Student: The target is a DUF4232 domain-containing protein from Streptomyces.

Target sequence: MRIATRFASRTAASSMVVAAALALVGFQAAGQTASAATTKASSVVTCTTANTKLTVTEVSRPINHLLLKATNTGSKPCYAYIAPFLRAGADAQAPLSWAEETTPQAVVTLKPGQSAYAGITTYSPDGEGGAKEKTLGVFFTDRKGSATAKEKTLKLPNGGVFFNSAATVTYWQDNAADALSW

Starting minibinder sequence: MKVEIDFTAKNKKTGQEVTVDITFKAKSGKLEKVNFGFKEKDEDGEEVWKFYAFPVYIKSEERFKEDSKEIKEDLKEFLKEEGYELLSFDAELK

Folding the sequences together gives this model.
């Protein structure tokens, strides 16, 4: 009696309210799985160059900026983890630095057809050297921040864009304005 | 402050050696993520890029030698988790 009273006293109100959709489904006689078998977390994939369409565009303000847009073309939601690794030019041996100030409060999740955005600062006066580059190599990261295997090469606008050592890219954002506001 | 880090590492599974040269700006007392990469051959013999973001902390230029020792140890652990053995390391202010 005492054991049943300790665990049974909370069954009706809190379980049904908190897990209303899952509890109603889970009450079927054949479907008594306590695990969150209906959770969608296991169905969310990583955004990669294989399940997204990437575009890079020039923006008029600020003038030394580009906007990178990734659109989920797959059938599953995907996580746009962290920030893209970018190679400015075909000969680049190192990726652009990440603008850490732009870390989003939550991982950007793209439903099918939704887009993520990264702002690119191509140069600054305190940068060194630089060259006009014709291509942009793009990698997504995995959850740990390592590059995924497949690079996507994009053509840069205007027959090329000048980059110097100060070039940076934002973390993925869920809107263009945040990607361009840092 | 402008920092240069040079290191070599060995892929413990394949025996491939890689050399990485990184130059970056660091602000004293601020945690920075430094992006670096290299090419290596996969199991099929195709060259693939490997890119990483590595946290670096330098308290001040005065402490650079001390902080560089900690960076080396942190890099050694980071590479070990990625399946690499750090072979050599050098850090300089520029």
């Amino acid at each position: 009696m005492r054991i049943a009273t300790r665990f049974a006293s909370r069954t009706a109100a809190s379980s049904m309210v908190v897990a209303a959709a899952l509890a109603l489904v889970g009450f079927q006689a054949a479907g008594q799985t306590a695990s969150a078998a209906t959770t969608k977390a296991s169905s969310v994939v990583t955004c990669t160059t294989a399940n997204t369409k990437l575009t890079v565009t020039e923006v008029s303000r600020p003038i030394n900026h580009l906007l990178l847009k990734a659109t989920n073309t797959g059938s599953k939601p995907c996580y746009a983890y962290i920030a893209p690794f970018l190679r400015a030019g075909a000969d680049a041996q190192a990726p652009l630095s990440w603008a850490e100030e732009t870390t989003p409060q939550a991982v950007v999740t793209l439903k099918p057809g939704q887009s993520a955005y990264a702002g690119i600062t191509t140069y600054s006066p305190d940068g060194e050297g630089g060259a006009k580059e014709k291509t942009l190599g793009v990698f997504f990261t995995d959850r740990k921040g390592s590059a995924t295997a497949k690079e996507k090469t994009l053509k840069l606008p205007n027959g090329g864009v000048f980059f110097n050592s100060a070039a940076t890219v934002t973390y993925w954002q869920d809107n263009a304005a945040d990607a361009l506001s840092w | 402050m402008k920092v240069e880090i040079d290191f070599t590492a060995k892929n413990k599974k394949t025996g491939q050696e890689v050399t990485v040269d990184i130059t970056f700006k660091a602000k004293s007392g601020k945690l920075e993520k430094v992006n670096f990469g290299f090419k290596e051959k996969d199991e099929d013999g195709e060259e693939v890029w490997k890119f990483y973001a590595f946290p670096v902390y330098i308290k001040s230029e005065e402490r650079f030698k001390e902080d560089s020792k900690e960076i080396k140890e942190d890099l050694k652990e980071f590479l070990k988790e990625e399946g690499y053995e750090l072979l050599s390391f050098d850090a300089e202010l520029k």

Tutor: Every structure and outcome here is a computed prediction, with no binding measured.

Student: What happens to affinity when N35F is introduced into the binder?

Tutor: Predicted affinity falls. On binder strand 3, N35 lies against target F85 and W98 and hydrogen-bonds to the L96 backbone. Phenylalanine keeps W98 and reaches P95 and S97, but gives up F85 and the bond. The binder shifts and loses contacts with target D126, S146 and A147, so the ring may be hard to accommodate.

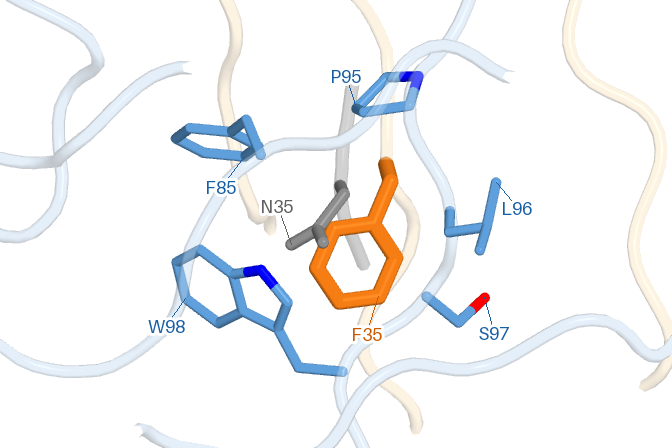
N35F, with the old side chain in gray, the new in orange, and target F85, P95, L96, S97 and W98 in blue. Each close-up shows one of several predicted models, with close polar atoms joined by dashes; the discussion ignores those that don't recur across predictions.

Student: Would leaving A53Q out of a panel mean missing a better binder?

Tutor: No, predicted binding declines sharply. A53, on strand 4, rests against target W98. Glutamine keeps that contact and adds a hydrogen bond to target E100, but the binder moves, breaking the backbone hydrogen bond between its F51 and target A147. The longer side chain probably pushes the strand out of place.

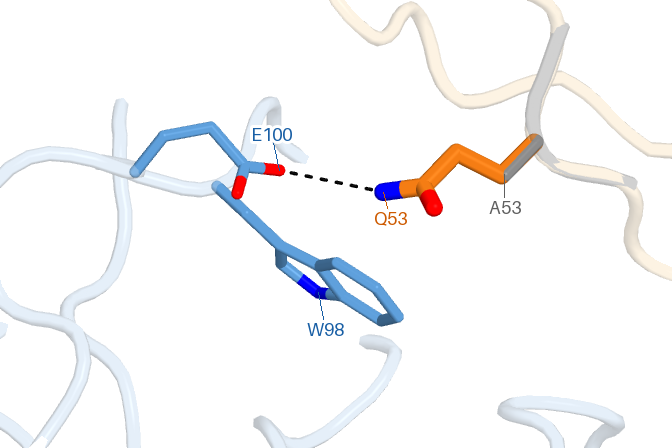
A53Q beside target W98 and E100, with the old binder laid onto the new pose.

Student: Which direction does binding move with F51M?

Tutor: Upward in the prediction, making this mutant the running best. On strand 4, methionine meets the same target residues as phenylalanine: F85, R87, P95, F139 and A147. The backbone bond to A147 survives, and binder N35 picks up target P95 as the pose adjusts. A flexible, nonpolar chain may fit this largely hydrophobic patch better than a rigid ring.

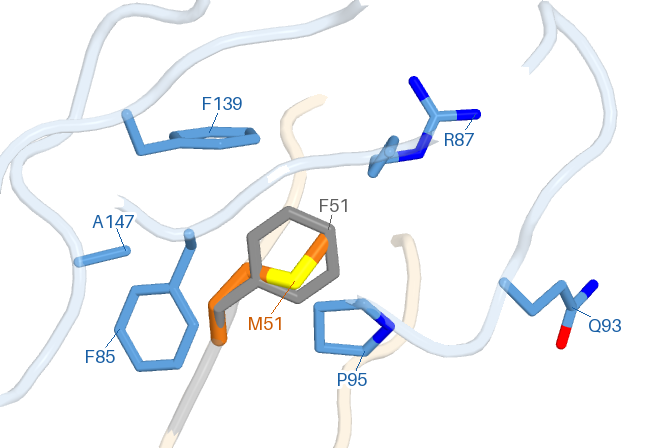
F51M among target F85, R87, P95, F139 and A147, with the old binder laid onto the new pose.

Student: Does the F54L mutant improve binding?

Tutor: No, predicted binding is neither better nor worse, so F54 stays. Although this position is also on strand 4, neither side chain makes lasting contact with the target. The pose shifts and binder N35 loses target P95, at no apparent cost.

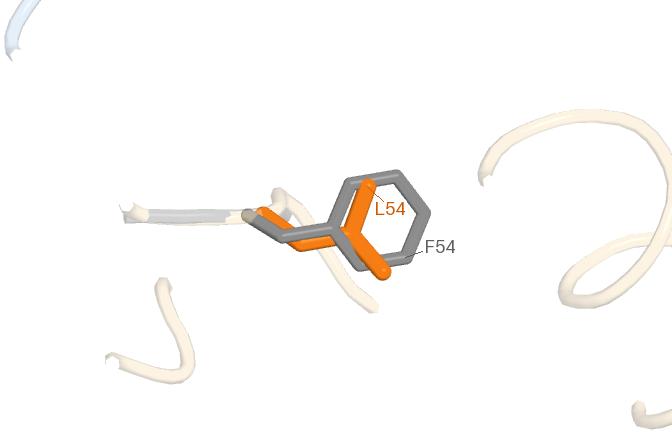
F54L, with the old binder laid onto the new pose and no target residue near enough to draw.

Student: What does W49M do to affinity?

Tutor: Modelled affinity falls. W49, on strand 4, lies against target R87, Q93 and F139. Methionine reaches them too, but a broad aromatic ring probably suits the flat arginine and phenylalanine groups better. Binder K39 also ends up near target R87, bringing positive charges together.

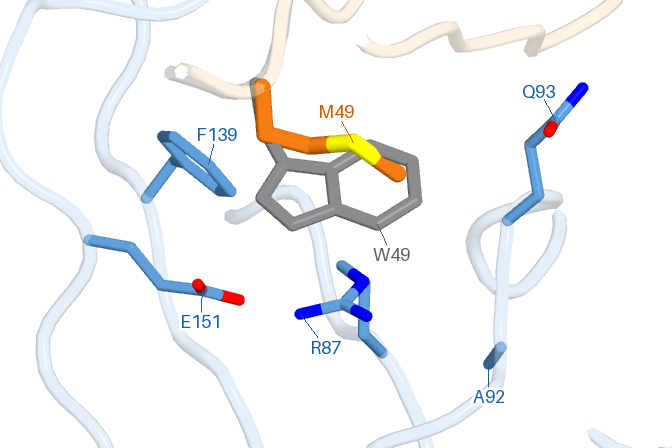
W49M with target R87, Q93 and F139.

Student: If I skip Y52R, do I miss a better binder?

Tutor: No, computed binding declines. Tyrosine and arginine both touch target S146 from this strand 4 position. The pose shifts, but the contacts don't explain the loss.

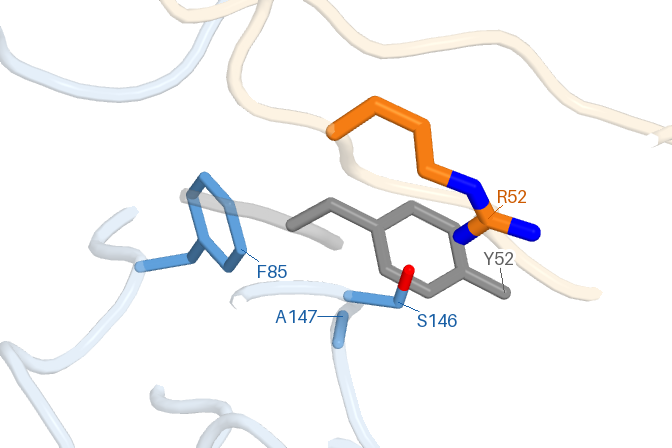
Y52R near target F85, S146 and A147.

Student: Which way does binding go with E32Q?

Tutor: Upward, the model predicts, so E32Q joins F51M in the running best. E32, on strand 3, has no stable target contact, and glutamine only grazes target E100. However, the binder resettles, and the backbone of its neighbouring K33 gains a hydrogen bond to E100. Removing a negative charge plausibly lets this strand approach the acidic side chain.

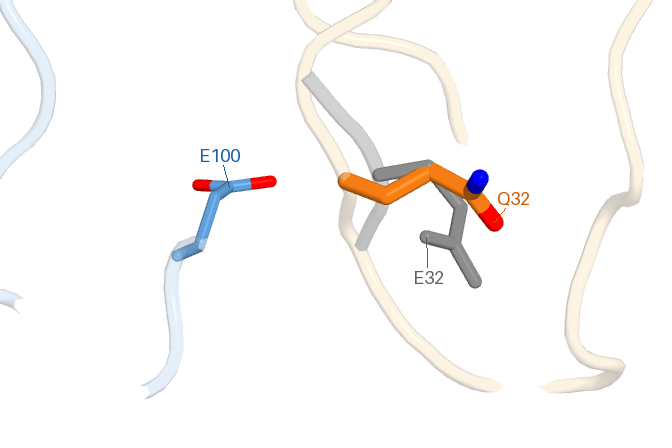
E32Q near target E100, with the old binder laid onto the new pose.

Student: Is M51Y an improvement?

Tutor: No, it is a large predicted regression. Tyrosine keeps methionine's contacts and adds hydrogen bonds to target R87 and the Q93 backbone. In the shifted pose, binder A53 also gains a backbone bond to target G145. These gains don't account for the result, though a bulky ring may fit poorly here. Extra hydrogen bonds need not make a better design.

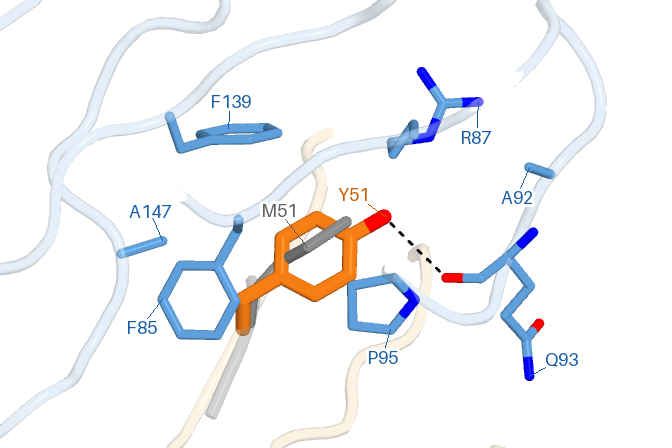
M51Y among target F85, R87, Q93, P95, F139 and A147.

Student: What happens to affinity with A53I?

Tutor: Predicted affinity falls steeply. Alanine sits against target W98, whereas the isoleucine mutant cannot be placed reliably, so its contacts are unknown. Taken with A53Q, this suggests there is little room at position 53.

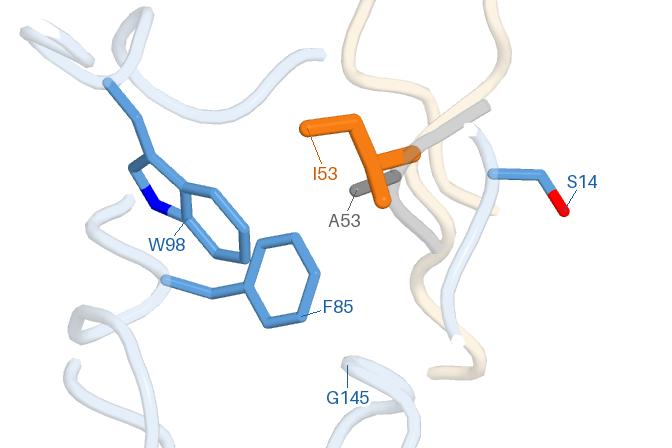
A53I with target S14, F85, W98 and G145.

Student: Would dropping N35P from a panel cost me a better binder?

Tutor: No, it is predicted to bind about the same, and N35 stays. Proline loses the hydrogen bond to target L96 but keeps F85 and W98 and adds P95 and S97, while binder Q32 settles against target E100. The added packing may offset the missing bond.

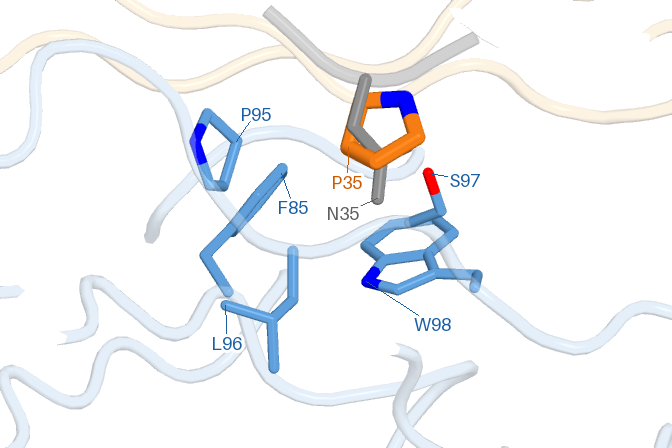
N35P beside target F85, P95, L96, S97 and W98.

Student: Which direction does binding move with W49M, now that Q32 is present?

Tutor: Downward again in the prediction. Methionine retains tryptophan's contacts with target R87, Q93 and F139, but binder K39 again approaches R87, and binder M51 no longer packs against target A147. Seeing the loss in both backgrounds strengthens the case for the large ring.

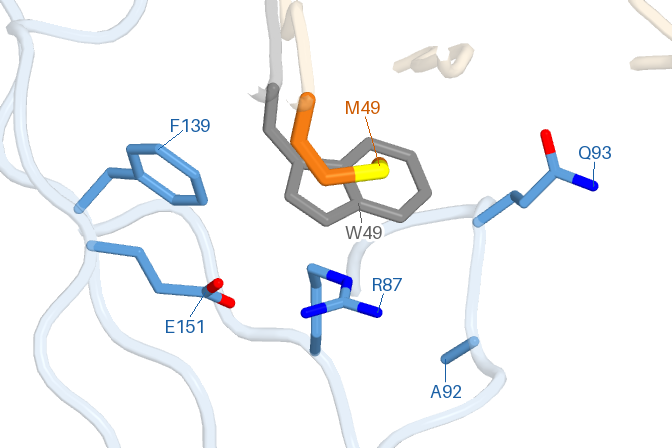
W49M with target R87, A92, Q93, F139 and E151.

Student: Does D74E represent an improvement?

Tutor: No, expected binding is about level, so D74 remains. From helix 1, either residue touches target F7. The change preserves both charge and contact, and the extra length seems to add nothing.

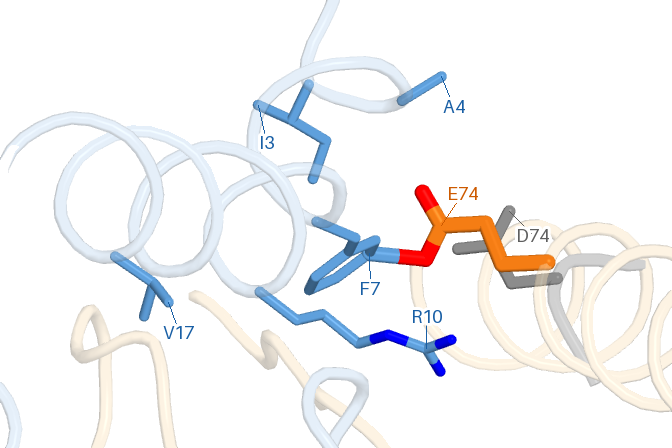
D74E near target I3, A4, F7, R10 and V17.

Student: How does affinity respond to E70P?

Tutor: Predicted affinity holds steady, and the change is not carried forward. E70, also on helix 1, has no persistent target contact, and proline merely brushes target R2 in a shifted pose. Proline can disrupt a helix, but no binding penalty shows here.

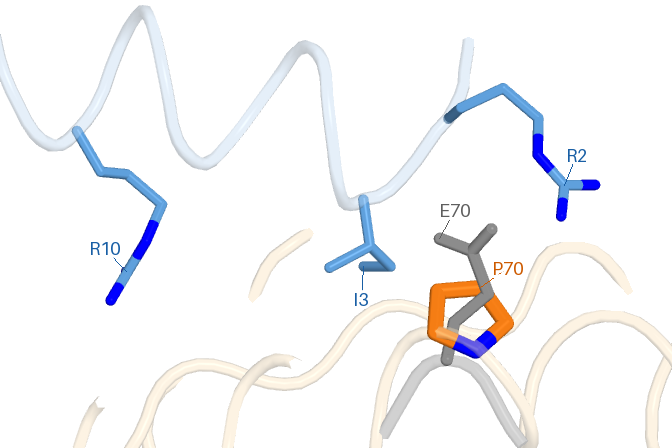
E70P near target R2, I3 and R10.

Student: Would I overlook a better binder by omitting M51N?

Tutor: No, modelled binding declines. Asparagine keeps target F85 and F139 but loses R87, P95 and A147, including the backbone bond. As the binder moves, its W49 gains target A92 and its A53 gains F85, while its Y52 leaves S146. Asparagine is probably too short and polar for this patch.

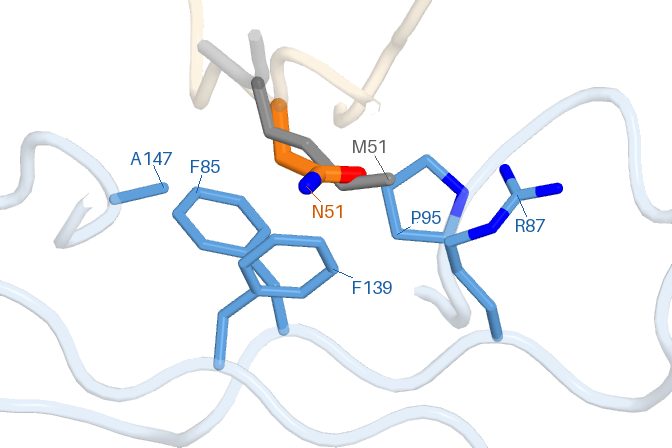
M51N among target F85, R87, P95, F139 and A147.

Student: Where does binding go with M51F?

Tutor: Far downward in the prediction. Restoring phenylalanine preserves methionine's contacts and the backbone bond, but the pose shifts and the salt bridge between binder K2 and target E128 is lost. As with tyrosine, the ring may seat the whole binder less well, even though its own partners are retained.

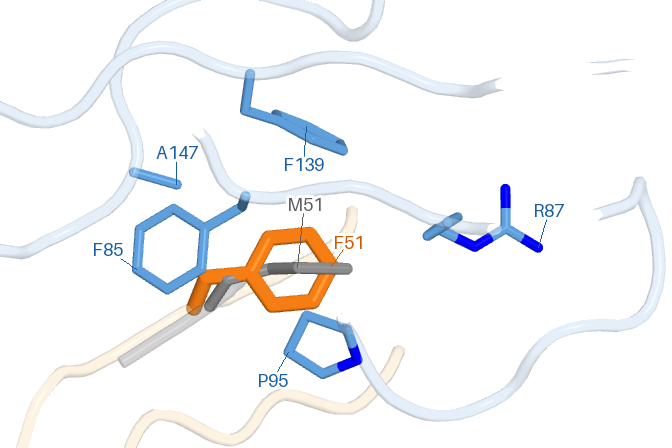
M51F among target F85, R87, P95, F139 and A147.

Student: Which design is best overall?

Tutor: The one carrying F51M and E32Q. It is predicted to bind far better than the start, with a confidently modelled interface.

Final sequence: MKVEIDFTAKNKKTGQEVTVDITFKAKSGKLQKVNFGFKEKDEDGEEVWKMYAFPVYIKSEERFKEDSKEIKEDLKEFLKEEGYELLSFDAELK

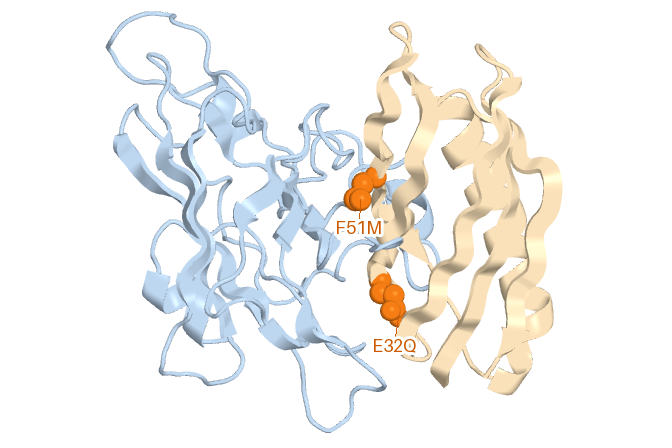
The whole final complex, with the target pale blue, the binder pale orange and the changed side chains, Q32 and M51, as orange spheres.

Student: So what does this target want from a binder?

Tutor: The predictions favor an interface carried by binder strands 3 and 4. At position 51 they prefer flexible, nonpolar methionine against target F85, R87, P95 and F139, with the backbone bonded to A147. On either side, they favor a broad tryptophan at 49, against target R87, Q93 and F139, and a small alanine at 53, against W98. Tyrosine does better than arginine at 52, for unclear reasons.

On strand 3, neutral glutamine is preferred to glutamate at 32, near target E100. Position 35 accepts compact asparagine or proline against target F85 and W98. Binder K2 and K25 form salt bridges with target E128 and D126, though no mutant tests them directly, and the changes tried at 54, 70 and 74 make little difference.

The predictions argue against aromatic rings or a short polar residue at 51, methionine at 49, phenylalanine at 35 and larger side chains at 53. Across this surface, they seem to reward a good fit more than added hydrogen bonds.